# Designing a nanobody against a bacterial GIY-YIG protein

The target is a bacterial GIY-YIG domain-containing protein.

Target sequence: METLYYVYVLRSLKDGMNYTGYTQNLKLRFEQHTKGKVESTKNRRPLVLIYFEGCLNQQDATHREKYLKTHYGKMYLKNRLKHWHDESSNLI

Starting nanobody, numbered sequentially along the chain: QVQLQESGGGLVQPGGSLRLSCAASGRTFRILAASWFRQAPGKEREFVATANWIFGLIFYADSVQGRFTVSRDNAKNTVYLQMNSLKPEDTAVYYCAIYVARRGEPPPGYWGQGTQVTVSS

The predicted pose of the binder on its target:
């Protein structure tokens, strides 16, 4: 398998806000966040991985990461997850 | 909003077992993720376990790996922490947090009051 570059989004259960980052190893990076080894999120734990995208090129991933941090990128993500949120919140 | 109550703590001998429960109330649909933290007297709150059932990622602190297991029962709106082979070093107040996704996502991170676990001879 070719190297994938992941853009990922965490939700903080402490403050209710998102965090966006990129990595080549999603499982390891999420573990680092969870265990308090990432300074920018250490004090925002617990964290929940709620979204990721795979890219074939690192510059595409970092460009995407930057976009998802903008106002328009946040609106895009909200729409992207709309139906999942709707189904996950329904009891029946 | 989601309201949490931890329970199941108590006094247990070294080598014993306990199962902690974290019950969510309110209008929750599904528990999608959960985390357990603990705090011993005079120490900072430390990570114990997290489960992200959205993507199937579960991690434990090194000190509890192989001894503790996180699970959920969505029918009961409850998360469990099964603690086996307990040691005096596991003595602490245990807290849980849960994640549910819902429309108009309120601020998460509602901790309960915690449940005391004491491991002593």
């Amino acid at each position: 398998m070719e190297t994938l570059y992941y853009v990922y989004v965490l939700r903080s259960l402490k403050d209710g806000m998102n965090y966006t980052g990129y990595t080549q190893n999603l499982k390891l990076r999420f573990e680092q966040h969870t265990k308090g080894k990432v300074e920018s999120t250490k004090n925002r734990r617990p964290l929940v991985l709620i979204y990721f995208e795979g890219c074939l090129n690192q510059q595409d991933a970092t460009h995407r990461e930057k976009y998802l941090k903008t106002h328009y990128g946040k609106m895009y993500l909200k729409n992207r997850l709309k139906h999942w949120h709707d189904e996950s919140s329904n009891l029946i | 909003q989601v309201q949490l109550q931890e329970s199941g703590g108590g006094l247990v001998q070294p080598g014993g077992s306990l199962r902690l429960s974290c019950a969510a109330s309110g209008r929750t649909f599904r528990i999608l993720a959960a985390s357990w933290f603990r705090q011993a007297p005079g120490k900072e709150r430390e990570f114990v376990a997290t489960a992200n059932w959205i993507f199937g990622l579960i991690f434990y602190a090194d000190s509890v790996q192989g001894r503790f297991t996180v699970s959920r029962d969505n029918a009961k709106n409850t998360v469990y922490l099964q603690m086996n082979s307990l040691k005096p070093e596991d003595t602490a107040v245990y807290y849980c947090a849960i994640y549910v996704a819902r429309r108009g996502e309120p601020p998460p991170g509602y901790w309960g009051q915690g449940t005391q676990v004491t491991v002593s001879s």

All structures and binding effects here come from computation, with no experiment behind them.

## The CDR1 and CDR3 loops

Problem: Is the R30->L, Y99->L mutant predicted to bind more tightly than its parent, the starting nanobody?

Solution: No, far less tightly. Binder Y99 packs against target L13, V48 and I50, and the shorter leucine loses I50. Position 30 merely trades a glancing contact with target S88 for one with L91. The lost ring is the likelier cause, though the swaps come together.

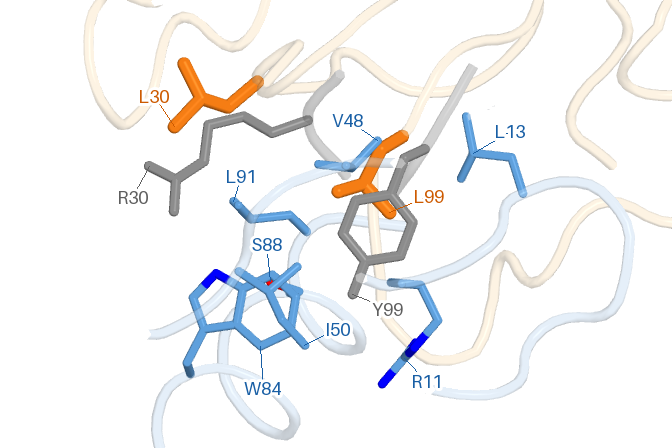
Y99->L and R30->L with target R11, L13, V48, I50, W84, S88 and L91; old side chains are gray, new ones orange and target residues blue. Dashes in these pictures mark polar contacts in a single prediction; only those that persist from model to model count as bonds in the text.

Problem: How does the R30->K, R102->Q, P108->G mutant stack up against the parent on predicted binding?

Solution: Ahead of it, so it becomes the parent. The lysine rests on target L91, where arginine only brushed S88. Q102 remains peripheral, and G108 gives up faint contacts with target L13 and K14. Binder G104 gains a backbone hydrogen bond with target S89, and binder P107 settles on target H85. CDR3 may sit better, but no single swap can claim the credit.

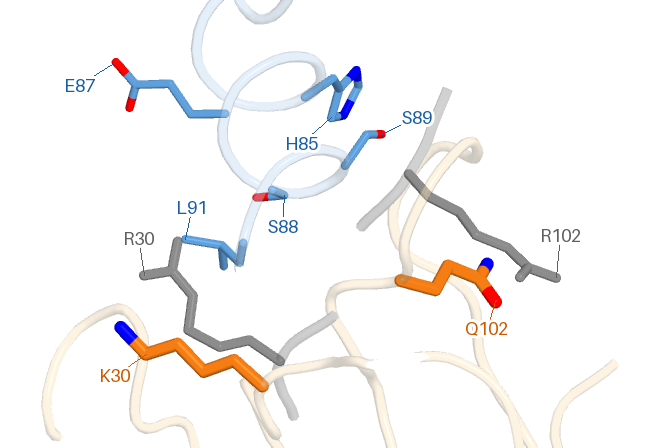
R30->K and R102->Q with target H85, E87, S88, S89 and L91.

## CDR2 and the neighboring strands

Problem: Predict the direction in which F55->G with E105->G shifts affinity.

Solution: Downward; affinity likely drops sharply. Binder F55 covers target L49, I50 and F52, while glycine makes no lasting contact. Position 105 is marginal before and after, and binder A101 leaves target S88. Uncovering the hydrophobic patch is the probable cost.

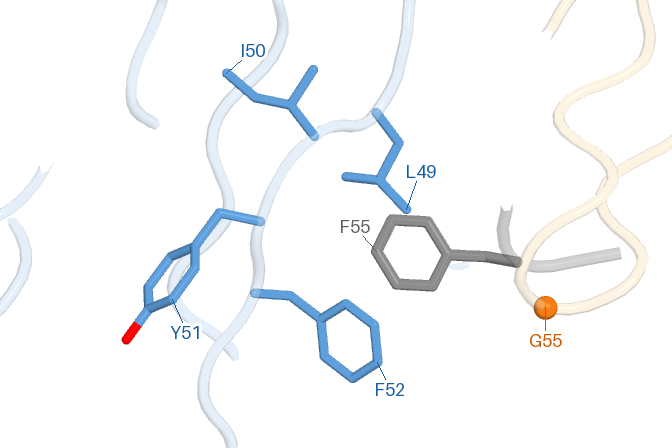
F55->G with target L49, I50, Y51 and F52.

Problem: Does binding get worse or better with S35->R and E105->L?

Solution: Much worse, most likely. The mutant has no reliable modelled placement, so its contacts are unknown. The parent's small S35 sits against target P46, where a long, charged arginine may not fit.

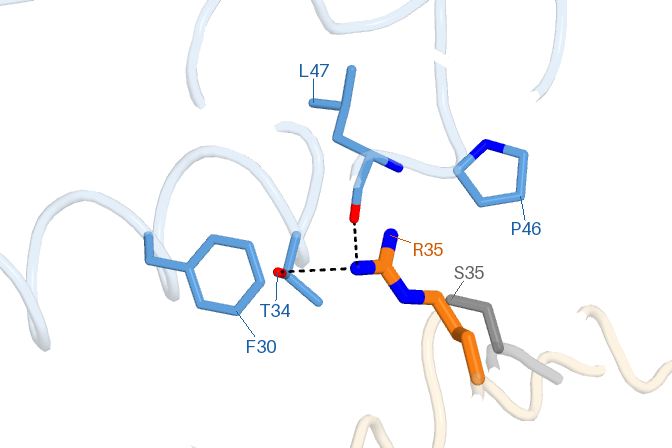
S35->R with target F30, T34, P46 and L47.

Problem: Predict the consequence of T50->R and A97->M for target engagement.

Solution: Probably far weaker engagement, again without a trustworthy complex. In the parent, binder T50 meets target T34, and binder A97 grazes target L13 and P46. Both swaps add bulk, so crowding is plausible.

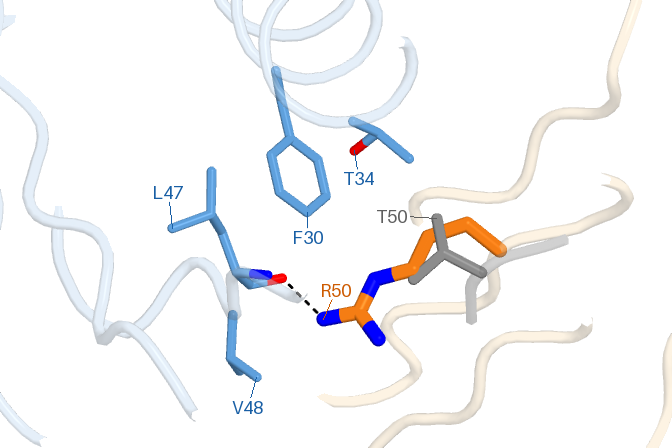
T50->R with target F30, T34, L47 and V48.

## Along CDR3

Problem: Is the Q102->G, P107->I mutant expected to bind more tightly than the parent?

Solution: Yes, more tightly, and both swaps carry forward into a new parent. Position 102 still only skims target S89, and I107 loses proline's packing on target W84 and H85. Backbone hydrogen bonds from binder Y60 to target K35 and binder G104 to target S89 also disappear. In exchange, binder F29 meets target S89, and binder A97 closes onto target L13 and P46. The swapped residues' own contacts do not explain the gain; a more flexible loop may let other residues settle.

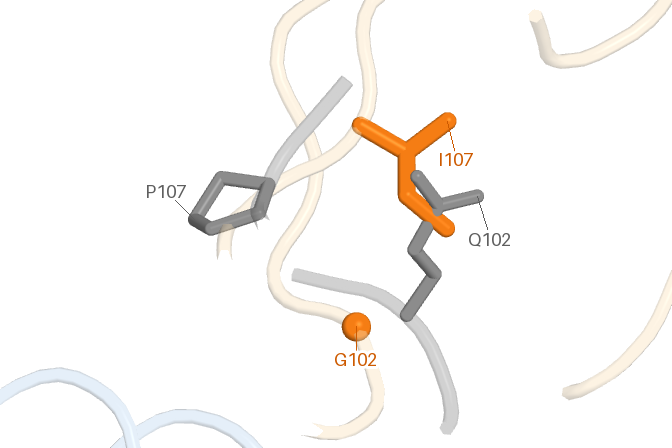
P107->I and Q102->G, with the old binder laid onto the new pose and no target residue close enough to draw.

Problem: Where does the Y99->G, G109->P mutant stand against the parent on predicted binding?

Solution: Far behind it. The parent's Y99 spans target R11, L13, V48 and I50, whereas glycine hardly reaches L13. The new proline packs against target L13 and K14, but the nanobody shifts, and its F29, I54 and A97 lose packing. Contacts at the edge apparently cannot replace the tyrosine.

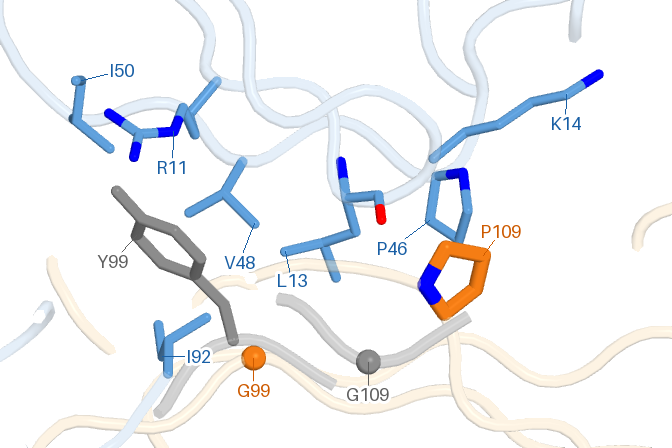
Y99->G and G109->P with target R11, L13, K14, P46, V48, I50 and I92.

Problem: Which way should T28->W, F59->K and Y99->E move affinity?

Solution: Downward, and probably steeply. No dependable binding geometry emerges. In the parent, T28 touches target I92, F59 lies across target K27, F30 and E31, and Y99 covers a largely hydrophobic patch. Replacing both rings with charges probably sacrifices packing, despite the opposite charges of target E31 and R11 nearby.

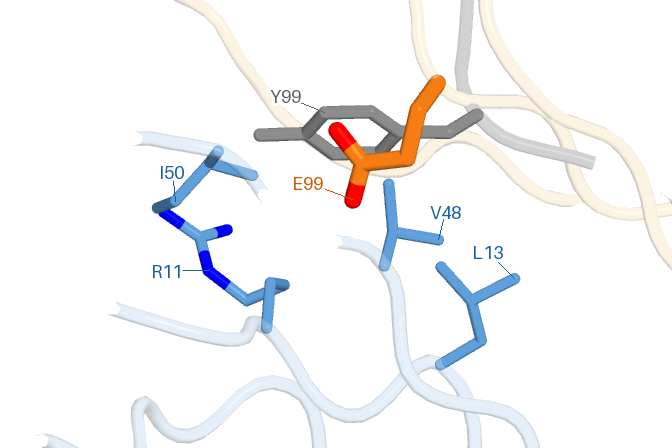
Y99->E with target R11, L13, V48 and I50.

Problem: Is binding worse or better with G102->F, E105->M and G109->W?

Solution: Most likely far worse, and the mutant cannot be placed with confidence. All three parent residues make only slight contact, yet large hydrophobic replacements bring no benefit. Losing two glycines may restrict the loop, or tryptophan may crowd target L13.

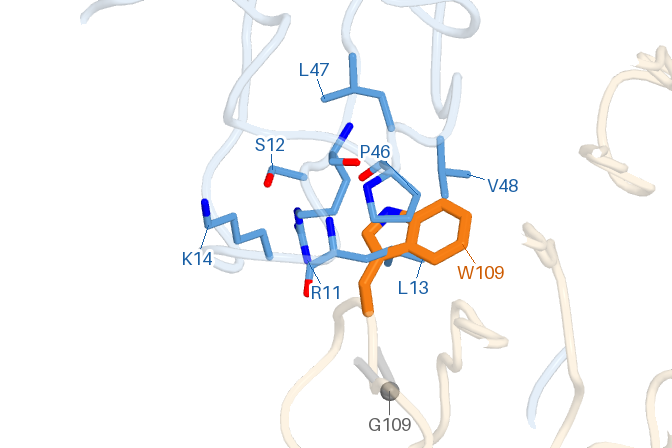
G109->W, laid onto the earlier design's pose, with target R11, S12, L13, K14, P46, L47 and V48.

## Around target V48 and W84

Problem: What do N52->R and G104->K do to predicted target engagement?

Solution: They probably weaken it greatly. Binder N52 packs on target F30 and hydrogen-bonds to the backbone of target L49. Arginine keeps that bond but moves from F30 to V48, while K104 loses glycine's light touch on target H85 and S89. The nanobody shifts, and its F29, I54 and F55 each lose packing. Keeping the hydrogen bond seems insufficient without the surrounding fit.

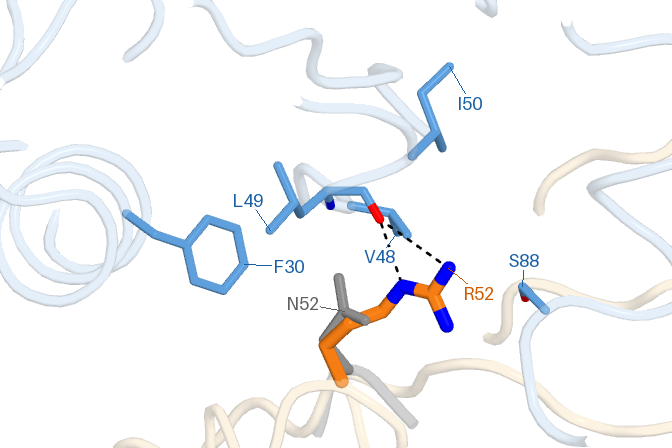
N52->R with target F30, V48, L49, I50 and S88.

Problem: Should the I54->R, Y99->L, G102->R mutant bind more tightly than the parent?

Solution: No, it is predicted to bind much less tightly. Position 54 trades packing on target W84 for a salt bridge with target E87. L99 misses target R11 and I50, and R102 finds no stable partner. In the shifted complex, binder I107 reaches W84, but binder F29, F37 and N52 lose contacts. An exposed salt bridge, which competes with water, may be poor payment for lost packing.

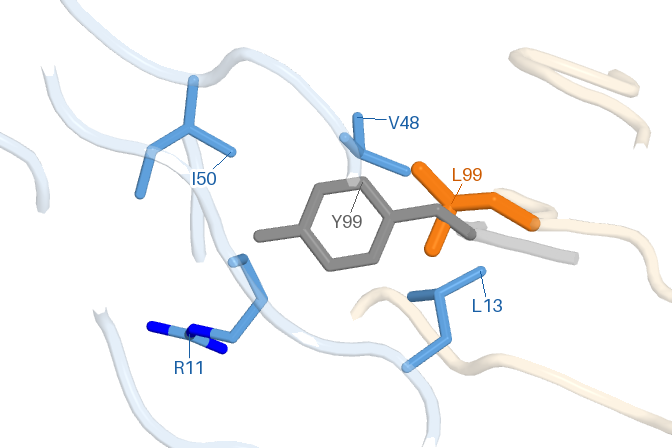
Y99->L with target R11, L13, V48 and I50.

Problem: How does the Y99->M, E105->S, G109->A mutant compare with the parent on predicted binding?

Solution: It falls well behind. Methionine keeps target L13 and V48 and adds W84, but loses R11 and I50. S105 skims target E87 through N90, and A109 presses on target L13. The nanobody shifts, its I107 gaining packing as F29, I54 and A97 lose it. A flexible hydrophobic chain seems not to reproduce tyrosine's broad ring, although the other swaps may contribute.

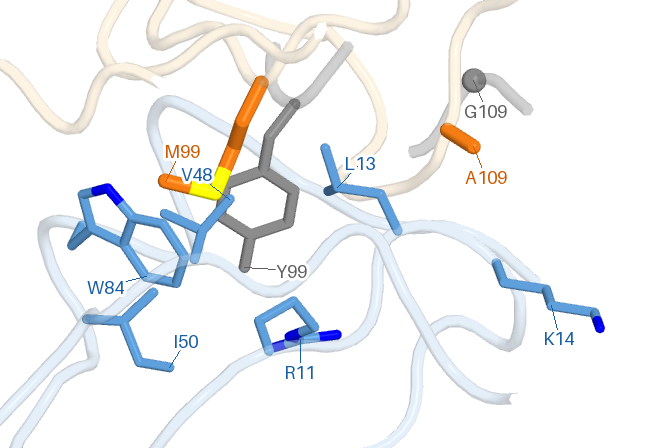
Y99->M and G109->A with target R11, L13, K14, V48, I50 and W84.

Problem: Predict how F29->Y with A101->Q shifts affinity.

Solution: Downward; affinity likely drops a long way. Binder F29 packs on target S89, but tyrosine only brushes L91. Position 101 moves from target S88 to W84, while binder I54 loses W84 and binder A97 leaves target L13 and P46. Glutamine may displace I54, or the added hydroxyl may unsettle CDR1.

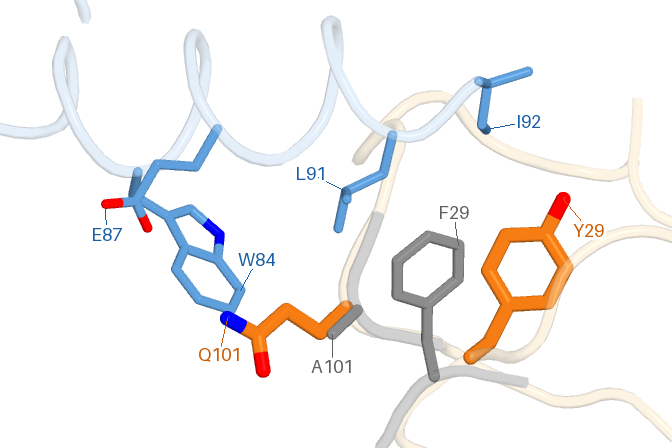
A101->Q and F29->Y, with the old binder laid onto the new pose, and target W84, E87, L91 and I92.

## The helix at target F30 and the strand beside it

Problem: Does binding get worse or better with L32->I and F59->L?

Solution: Considerably worse, most likely. Binder residue 32 stays on target W84. L59 keeps target F30 and E31 but exchanges K27 for T34, and binder F29, N52 and I54 lose packing. These conservative swaps preserve hydrophobicity, so shape probably matters too.

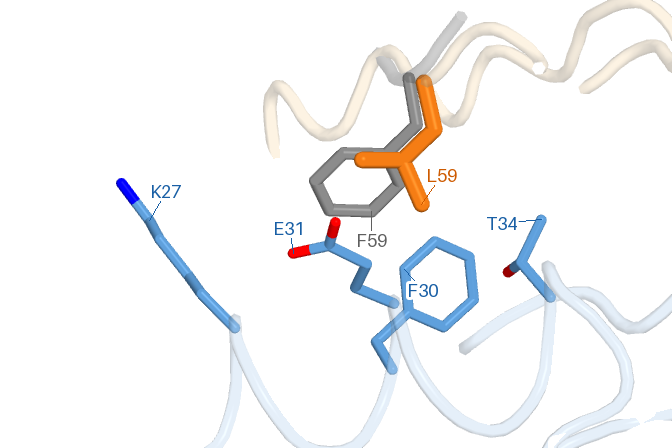
F59->L with target K27, F30, E31 and T34.

Problem: Predict the consequence of S35->P, G104->M and E105->Y for target engagement.

Solution: Probably much weaker engagement. Proline retains serine's contact with target P46. Binder positions 104 and 105 leave the vicinity of target H85: methionine packs on L13 and V48, and tyrosine grazes L13. Binder Y99, A101 and W111 gain contacts, but Y99 loses target R11, and binder F29 and A97 also lose packing. CDR3 appears rearranged, and proline may strain its own strand.

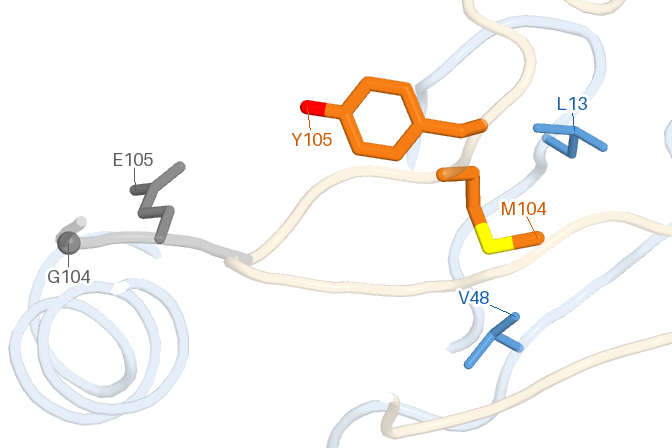
G104->M and E105->Y, with the old binder laid onto the new pose, and target L13 and V48.

Problem: Is the N52->V, A97->I mutant predicted to bind more tightly than the parent?

Solution: No, far less tightly, with no convincing modelled complex. Valine's side chain cannot replace asparagine's hydrogen bond to the target L49 backbone. Isoleucine adds bulk where alanine already meets target L13 and P46. Either could be responsible.

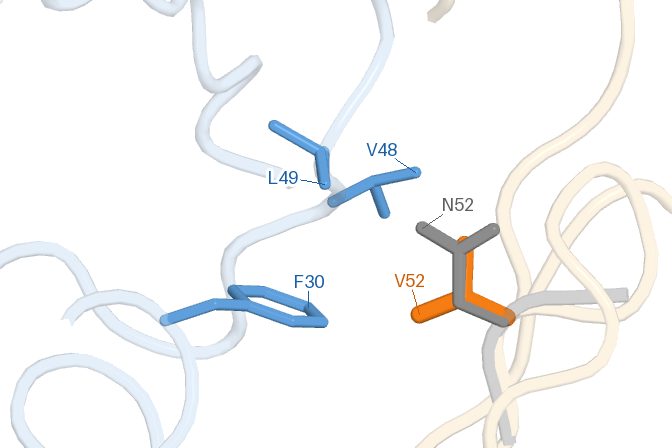
N52->V, laid onto the earlier design's pose, with target F30, V48 and L49.

## What this target wants

The best design carries R30->K, R102->G (by way of glutamine), P107->I and P108->G. It has a confidently modelled interface and is predicted to bind better than the start.

Final sequence: QVQLQESGGGLVQPGGSLRLSCAASGRTFKILAASWFRQAPGKEREFVATANWIFGLIFYADSVQGRFTVSRDNAKNTVYLQMNSLKPEDTAVYYCAIYVAGRGEPIGGYWGQGTQVTVSS

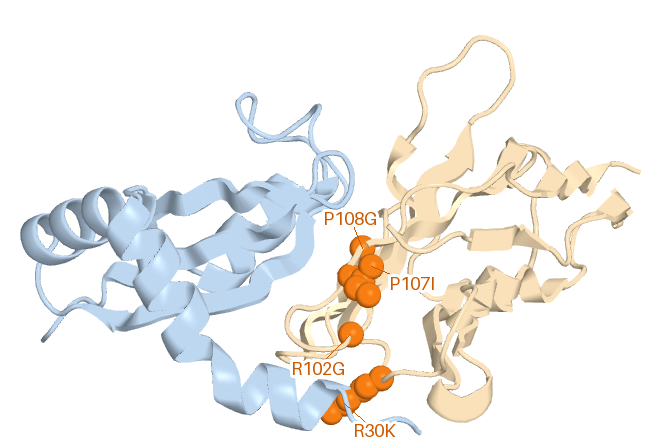
The whole final complex, with the target pale blue, the binder pale orange and side chains that differ from the start as orange spheres.

The predictions favor aromatic rings at three binder positions: Y99 over target R11, L13, V48 and I50; F55 over target L49, I50 and F52; and F59 across target K27, F30 and E31. Hydrophobic binder L32 and I54 cover target W84, and binder F29 rests on target S89. Compact, polar binder N52 both packs on target F30 and bonds to the target L49 backbone. The unchanged framework adds F37 and W111 on target P46, and a salt bridge from D62 to target K35.

The predictions also favor small residues at binder 35, 50, 97 and 101, and glycines in CDR3 at 102, 104, 108 and 109. They argue against shrinking the rings, trading packing for charge, or adding bulk wherever contact looks sparse. Because every mutant combines swaps, each of these preferences remains an inference.